Client: Which surface of the target does this binder cover?

Consultant: Mainly a set of beta strands and the loops beside them, on the probable chemoreceptor glutamine deamidase CheD from Geobacteraceae. All structures and binding effects here are computed estimates, with no experiment behind them.

Client: The target sequence is: MNIQPASLPHFFLKPGDMAFAEQSCVISTLLGSCVAITMTSRRLGIGAICHALLPACQDRNRCNGCTELFRHVECSVQGMIEAFLVRGVPCSGIEAKLFGGADMFRTDTARDGEYSVGRQNIDKARNTLAAEGIRLVATDVGGTQGRKIIFYPHTGEVFLRRLTSMALAGGMSAARRTRGQVS

The starting 64-residue minibinder is: MATVFDLYYYPGEGGKLTPEEFLELAKKMLKELGIEYESAEVKESEPDDPNPHIYVNVTAIEEE

Modelled complex:
Amino acid sequence: MNIQPASLPHFFLKPGDMAFAEQSCVISTLLGSCVAITMTSRRLGIGAICHALLPACQDRNRCNGCTELFRHVECSVQGMIEAFLVRGVPCSGIEAKLFGGADMFRTDTARDGEYSVGRQNIDKARNTLAAEGIRLVATDVGGTQGRKIIFYPHTGEVFLRRLTSMALAGGMSAARRTRGQVS
Amino acid sequence: MATVFDLYYYPGEGGKLTPEEFLELAKKMLKELGIEYESAEVKESEPDDPNPHIYVNVTAIEEE
Repeated sequence: MNIQPASLPHFFLKPGDMAFAEQSCVISTLLGSCVAITMTSRRLGIGAICHALLPACQDRNRCNGCTELFRHVECSVQGMIEAFLVRGVPCSGIEAKLFGGADMFRTDTARDGEYSVGRQNIDKARNTLAAEGIRLVATDVGGTQGRKIIFYPHTGEVFLRRLTSMALAGGMSAARRTRGQVS
Repeated sequence: MATVFDLYYYPGEGGKLTPEEFLELAKKMLKELGIEYESAEVKESEPDDPNPHIYVNVTAIEEE
């Protein structure tokens, strides 16, 4: 019996990449301080996801022919928006979700909320999405735990598993949930 | 030994699943990822959670 090919194809998204899916599939990725932004058009049943490492590119002179576009939150959002526009979906028709941005190393003297790359990625994502008029309908961000996420582009659904290495160091993981992070 | 973890779910726009539908989707996802499990149970957040939600508690069989 070969029923599993009727199962959705599964792809792993690497850091610095973007996937745009017009067919039913499953896309997973692992996040530390990086963020993933999902975008979905419910009208067309299509979606995209990026895995960005840094908030913004500082070298505007290299944008023509750029091969690093999806390493940066700002450029990733704009690139995904263009992909939707080409397919007839304006920003008002896009739903976004935001995940990741953890502070994976506690040897950093900066607190998670002040200077971490994770926090910078979160703030840039929120600000860029808001500036483009894209609805951000759910987030699961910050903290000290990495995340594995599983995204269904055709429905916009996301499953998330918290990775336990940092939570076990605290001994409080079962009692500690990020409040206000689940919509 | 089994690994226990919690699985969270963020629905599509306007999509809300019954606990039974959520469990079925979680099981499908676990199979697609090749995660063998002894049990998968829908649970509710603590009564005092300011953001009430459901999740799936998974007892997984470790793989090499």

How do they meet?

Consultant: The binder's first strand pairs with a target strand, its Tyr8 and Tyr10 making backbone hydrogen bonds to target Leu160 and Val158. Its first helix covers target Phe159 and Ile150. Each variant is compared with the parent, the best design so far.

Client: What does G12A/L25F do?

Consultant: The predicted effect is neutral, so the parent stays. Binder loop residue 12 only grazes the target as glycine or alanine. In the helix, Leu25 rests on target Phe159, whereas the larger Phe25 merely brushes it in a shifted pose.

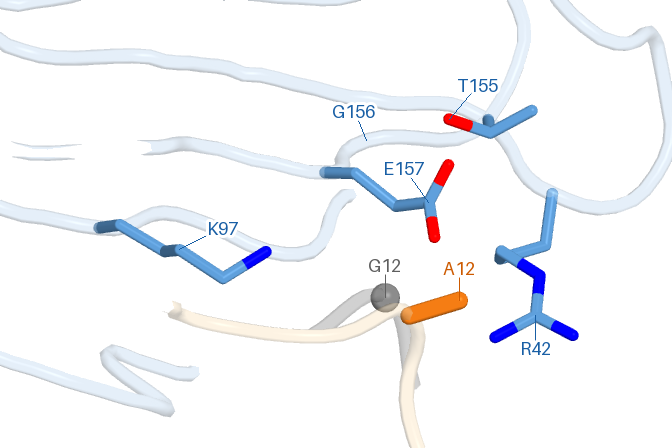
G12A, with the old residue gray, the new one orange, and target Arg42, Lys97, Thr155, Gly156 and Glu157 blue. Dashes in these pictures mark polar contacts in a single prediction; the text counts only contacts that most of the models share.

Client: And L7K/G14A?

Consultant: Its predicted effect is negative. Binder Leu7 lay against target Phe159 and loop residue Gly14 skimmed target Arg42, but the variant cannot be placed reliably. A charge on that hydrophobic patch may be responsible, though the replacements are not separated.

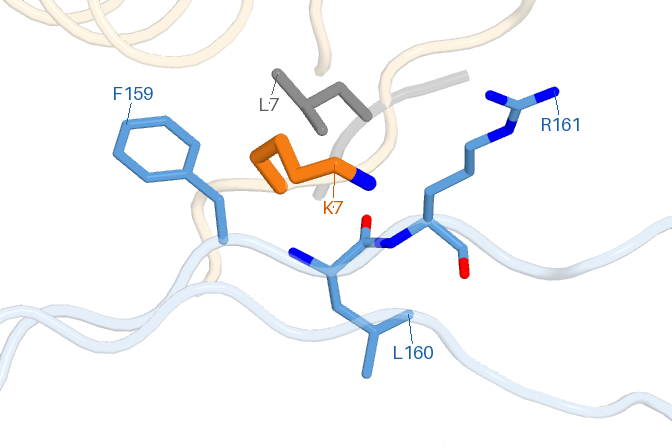
L7K, overlaid on the parent's pose, with target Phe159, Leu160 and Arg161.

Client: What about Y10V/E13N?

Consultant: This pair has a negative predicted effect, with no dependable pose. Binder Tyr10 sits among target Lys97, Phe99, Ala138, Asp140 and Leu160 and hydrogen-bonds to Asp140. Valine probably cannot fill that space, and asparagine cannot keep the salt bridge from binder Glu13 to target Arg135.

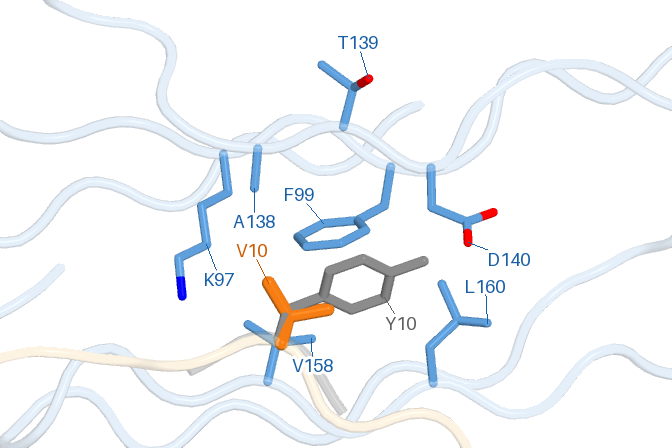
Y10V among target Lys97, Phe99, Asp140 and Leu160.

Client: How does Y8F/M29I fare?

Consultant: Essentially no change is predicted, and it is not kept. Binder Phe8 retains the backbone bond and packing with target Leu160, adding target Arg162. In the helix, Met29 touched target Ile150 and Phe159; as the pose shifts, Ile29 reaches only Phe159.

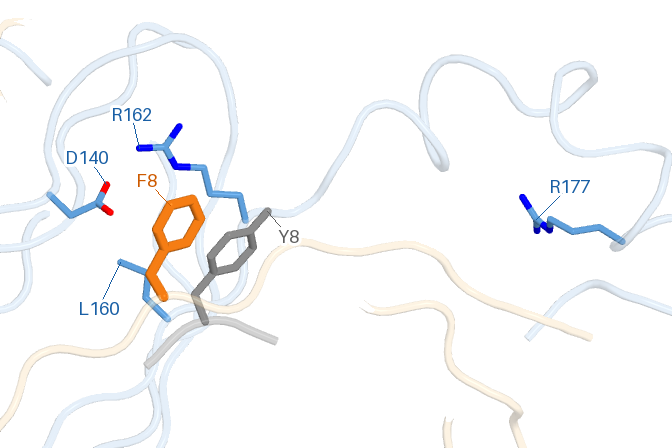
Y8F beside target Asp140, Leu160 and Arg162.

Client: What happens with Y10K/E13D?

Consultant: The predicted effect is negative, and the binder's placement becomes uncertain. Lysine puts a positive charge where the ring lay against target Lys97, while aspartate shortens the reach toward target Arg135. Either could contribute.

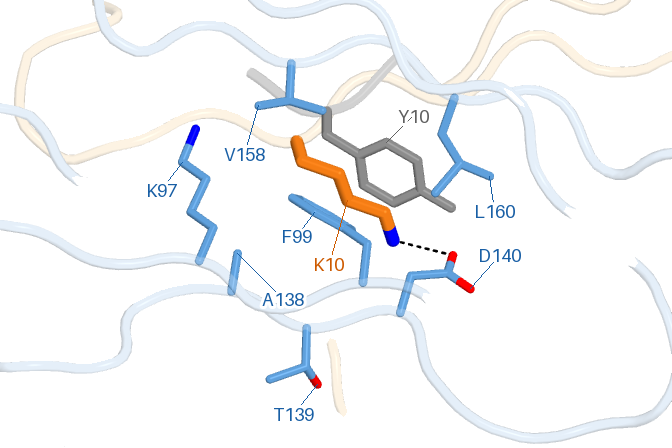
Y10K with target Lys97, Phe99, Asp140 and Leu160.

Client: And F22I/I54K?

Consultant: Here the predicted effect is positive, making this the parent. Binder Phe22 leaned on target Phe159; Ile22 gives that up, the pose shifts, and Ala26 of the same helix meets Phe159. Position 54, in the binder's third strand, has no stable target contact before or after. The contacts do not clearly explain the gain.

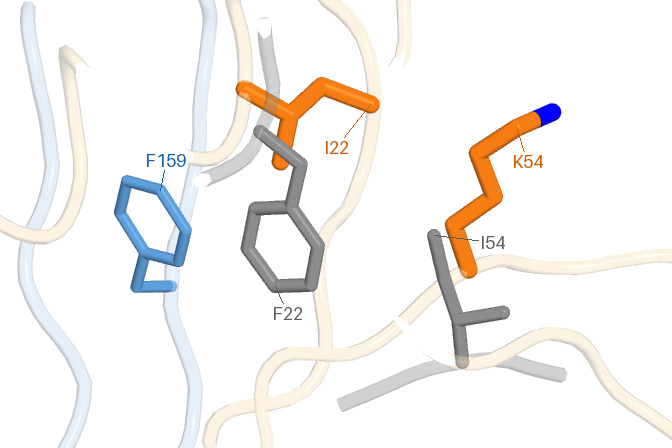
F22I/I54K, shown with target Phe159.

Client: What does Y10N do?

Consultant: It has a strongly negative predicted effect, and no reliable pose emerges. This replacement isolates binder position 10. A small polar amide presumably cannot reproduce the ring's broad packing on target Lys97, Phe99 and Leu160.

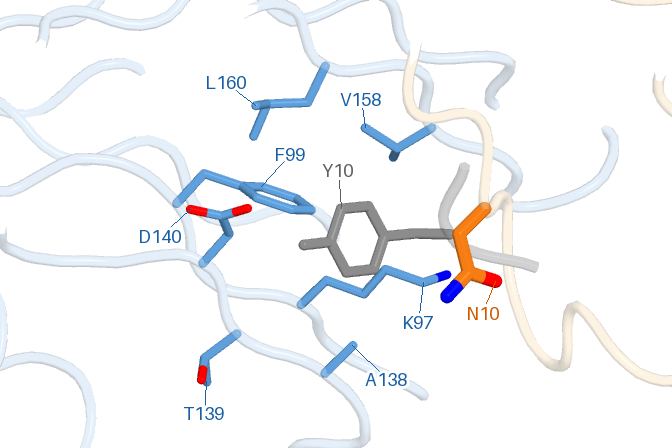
Y10N, overlaid on the parent's pose, with target Lys97, Phe99, Asp140 and Leu160.

Client: How about L17I/E38D?

Consultant: The prediction is neutral, leaving the parent in place. Both replacements are conservative and peripheral: binder loop residue 17 still grazes target Glu157, and residue 38, in the second strand, makes no lasting target contact in either form.

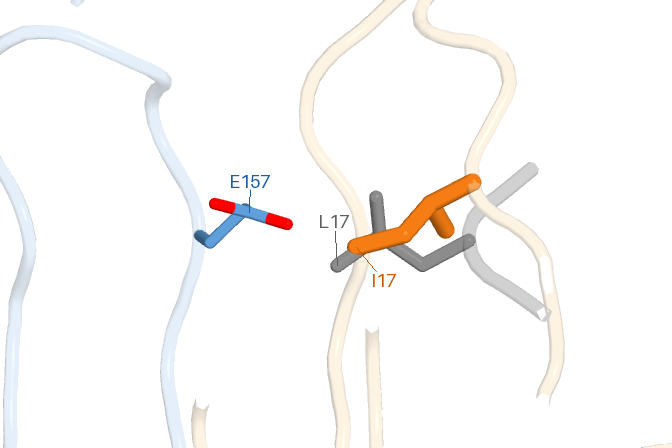
L17I near target Glu157.

Client: And V4T/L25K?

Consultant: The predicted effect is strongly positive, and both carry forward. Binder residue 25 trades packing on target Phe159 for a salt bridge with target Glu157. Binder Glu32 also gains a hydrogen bond to target Tyr152, while Ala26 leaves Phe159. Strand residue 4 has no steady contact either way, so the charge pair is a plausible explanation, though no variant isolates it.

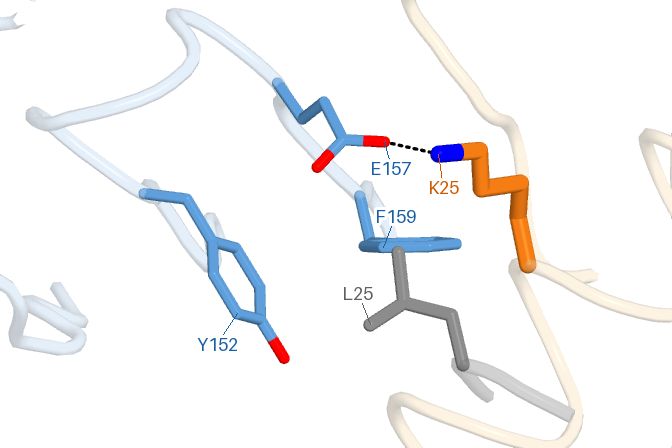
L25K with target Tyr152, Glu157 and Phe159.

Client: What comes of Y8A/Y9H?

Consultant: A large negative effect is predicted. Binder Ala8 keeps the backbone bond and contact with target Leu160. His9 still hydrogen-bonds to target Glu157 and touches Phe159, but loses tyrosine's packing on Glu157, and binder Leu33 leaves target Ile150. The smaller side chains may bury too little surface, even with the strands paired.

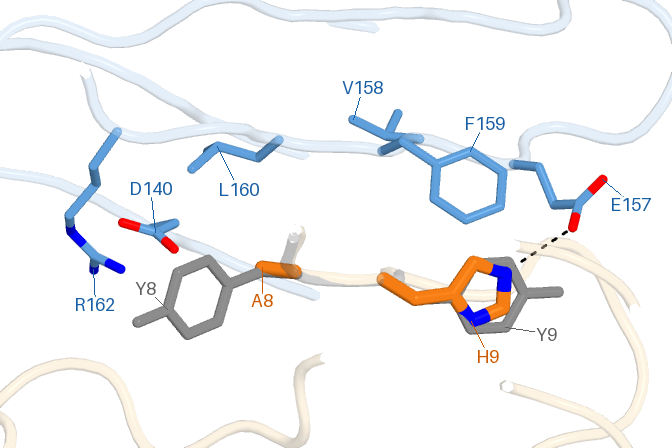
Y8A/Y9H along target Glu157, Val158, Phe159 and Leu160.

Client: What about G12V/L33Y?

Consultant: Its predicted effect is strongly negative. Binder Gly12 lightly touched several target residues, including Arg42, Lys97 and Gly156, whereas Val12 settles against Thr155 alone. Helix residue 33 contacts target His10 and Ile150 as leucine or tyrosine. Branched valine may distort the loop, but the tyrosine's bulk could matter too.

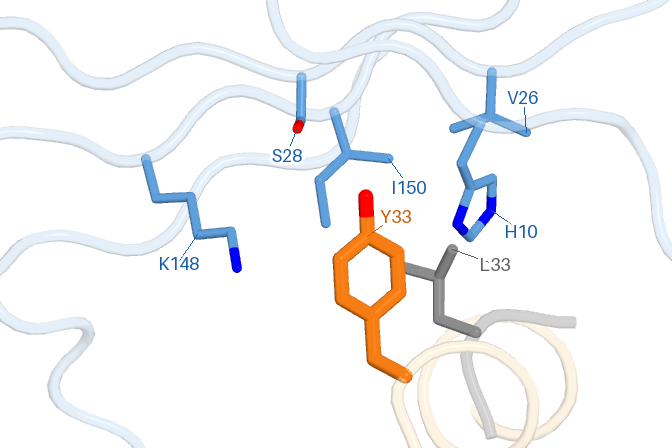
L33Y near target His10, Lys148 and Ile150.

Client: How does Y8R fare?

Consultant: The predicted effect is positive, and this variant becomes the parent. Binder Arg8 preserves the backbone bond and packing with target Leu160 and adds a salt bridge to target Asp140. That apparently outweighs the nearby positive charge of target Arg162. The pose also shifts: binder Gly14 gains a backbone hydrogen bond to target Glu95, while binder Lys25 loses its salt bridge and Glu32 its hydrogen bond.

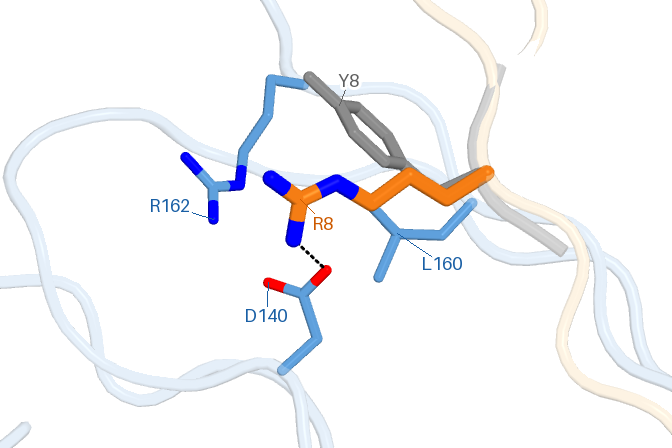
Y8R beside target Asp140, Leu160 and Arg162.

Client: And E13K/M29D?

Consultant: That pair is strongly negative in the predictions. Binder Met29 lay across target Tyr152, Glu157 and Phe159; Asp29 instead touches Ile150 and hydrogen-bonds to Tyr152. Binder Lys13 keeps the contact with target Arg42 and adds a backbone bond to Thr155. However, the pose moves, taking binder Leu30 and Leu33 off Phe159 and breaking Gly14's bond. Lost hydrophobic cover is a possible cause, though either replacement could drive it.

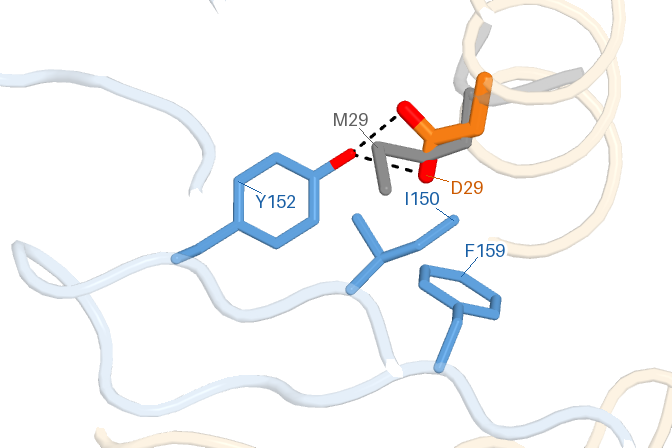
M29D, with the parent overlaid on the new pose, near target Ile150, Tyr152 and Phe159.

Client: What does G12P do?

Consultant: The predicted effect is negative. Binder Pro12 presses on target Arg42 and Glu157, which glycine only brushed. In the shifted pose, binder Glu13 gains backbone hydrogen bonds to target Arg42 and Glu95 but brings its charge close to Glu95, and binder Gly14 loses its bond. The loop may need glycine's flexibility or small size.

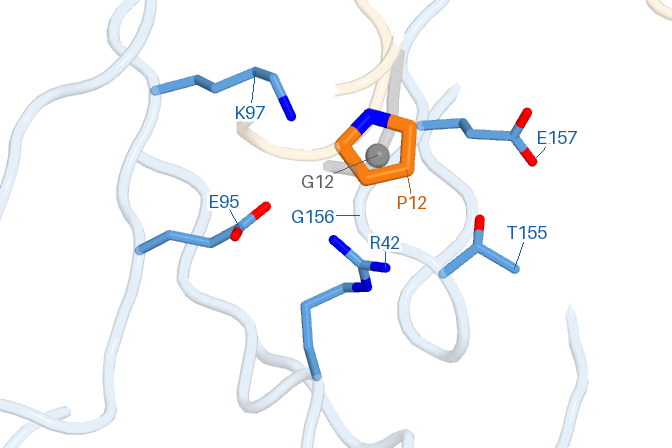
G12P among target Arg42, Glu95, Lys97 and Glu157.

Client: And F5Y/Y10F?

Consultant: The predicted effect is neutral, so the parent remains. Binder strand residue 5 rests on target Arg161 with either ring. Phe10 keeps the packing and backbone bond and adds packing on target Val158, but loses the hydrogen bond to Asp140. This suggests the ring matters more than its hydroxyl.

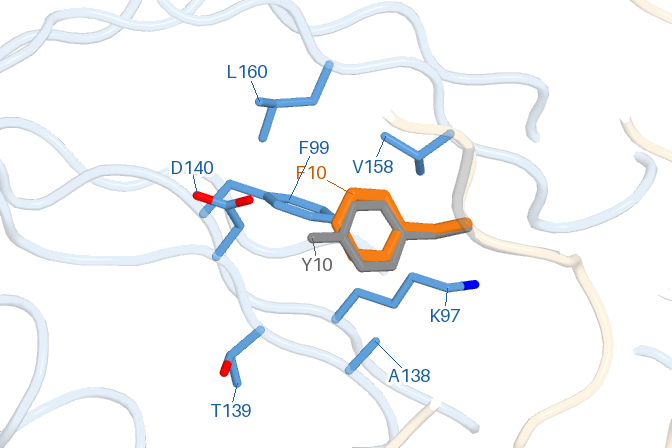
Y10F with target Lys97, Phe99, Asp140, Val158 and Leu160.

Client: Which design is best overall?

Consultant: The one carrying V4T/Y8R/F22I/L25K/I54K, which is predicted to be far better than the start and has a confidently modeled interface. Its sequence is: MATTFDLRYYPGEGGKLTPEEILEKAKKMLKELGIEYESAEVKESEPDDPNPHKYVNVTAIEEE

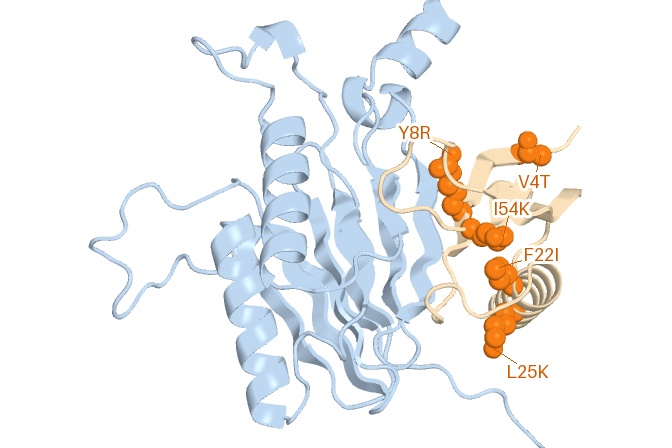
The final complex, with the target pale blue, the binder pale orange and side chains that differ from the start as orange spheres.

Client: What does this target want from a binder?

Consultant: The predictions favor a strand paired with target Val158 and Leu160, carrying an aromatic ring at binder position 10 and arginine at 8 to meet target Asp140. They also favor hydrophobic cover for target Phe159, supplied by binder Leu7, Tyr9, Met29, Leu30 and Leu33. Lysine at binder position 25 accompanies a large gain, although its salt bridge does not persist.

They argue against losing the ring at 10 or putting proline in place of Gly12. Less certainly, since these replacements come in pairs, they disfavor valine at 12, shrinking residues 8 and 9 together, and charges at 7 or 29 beside the target's hydrophobic patch.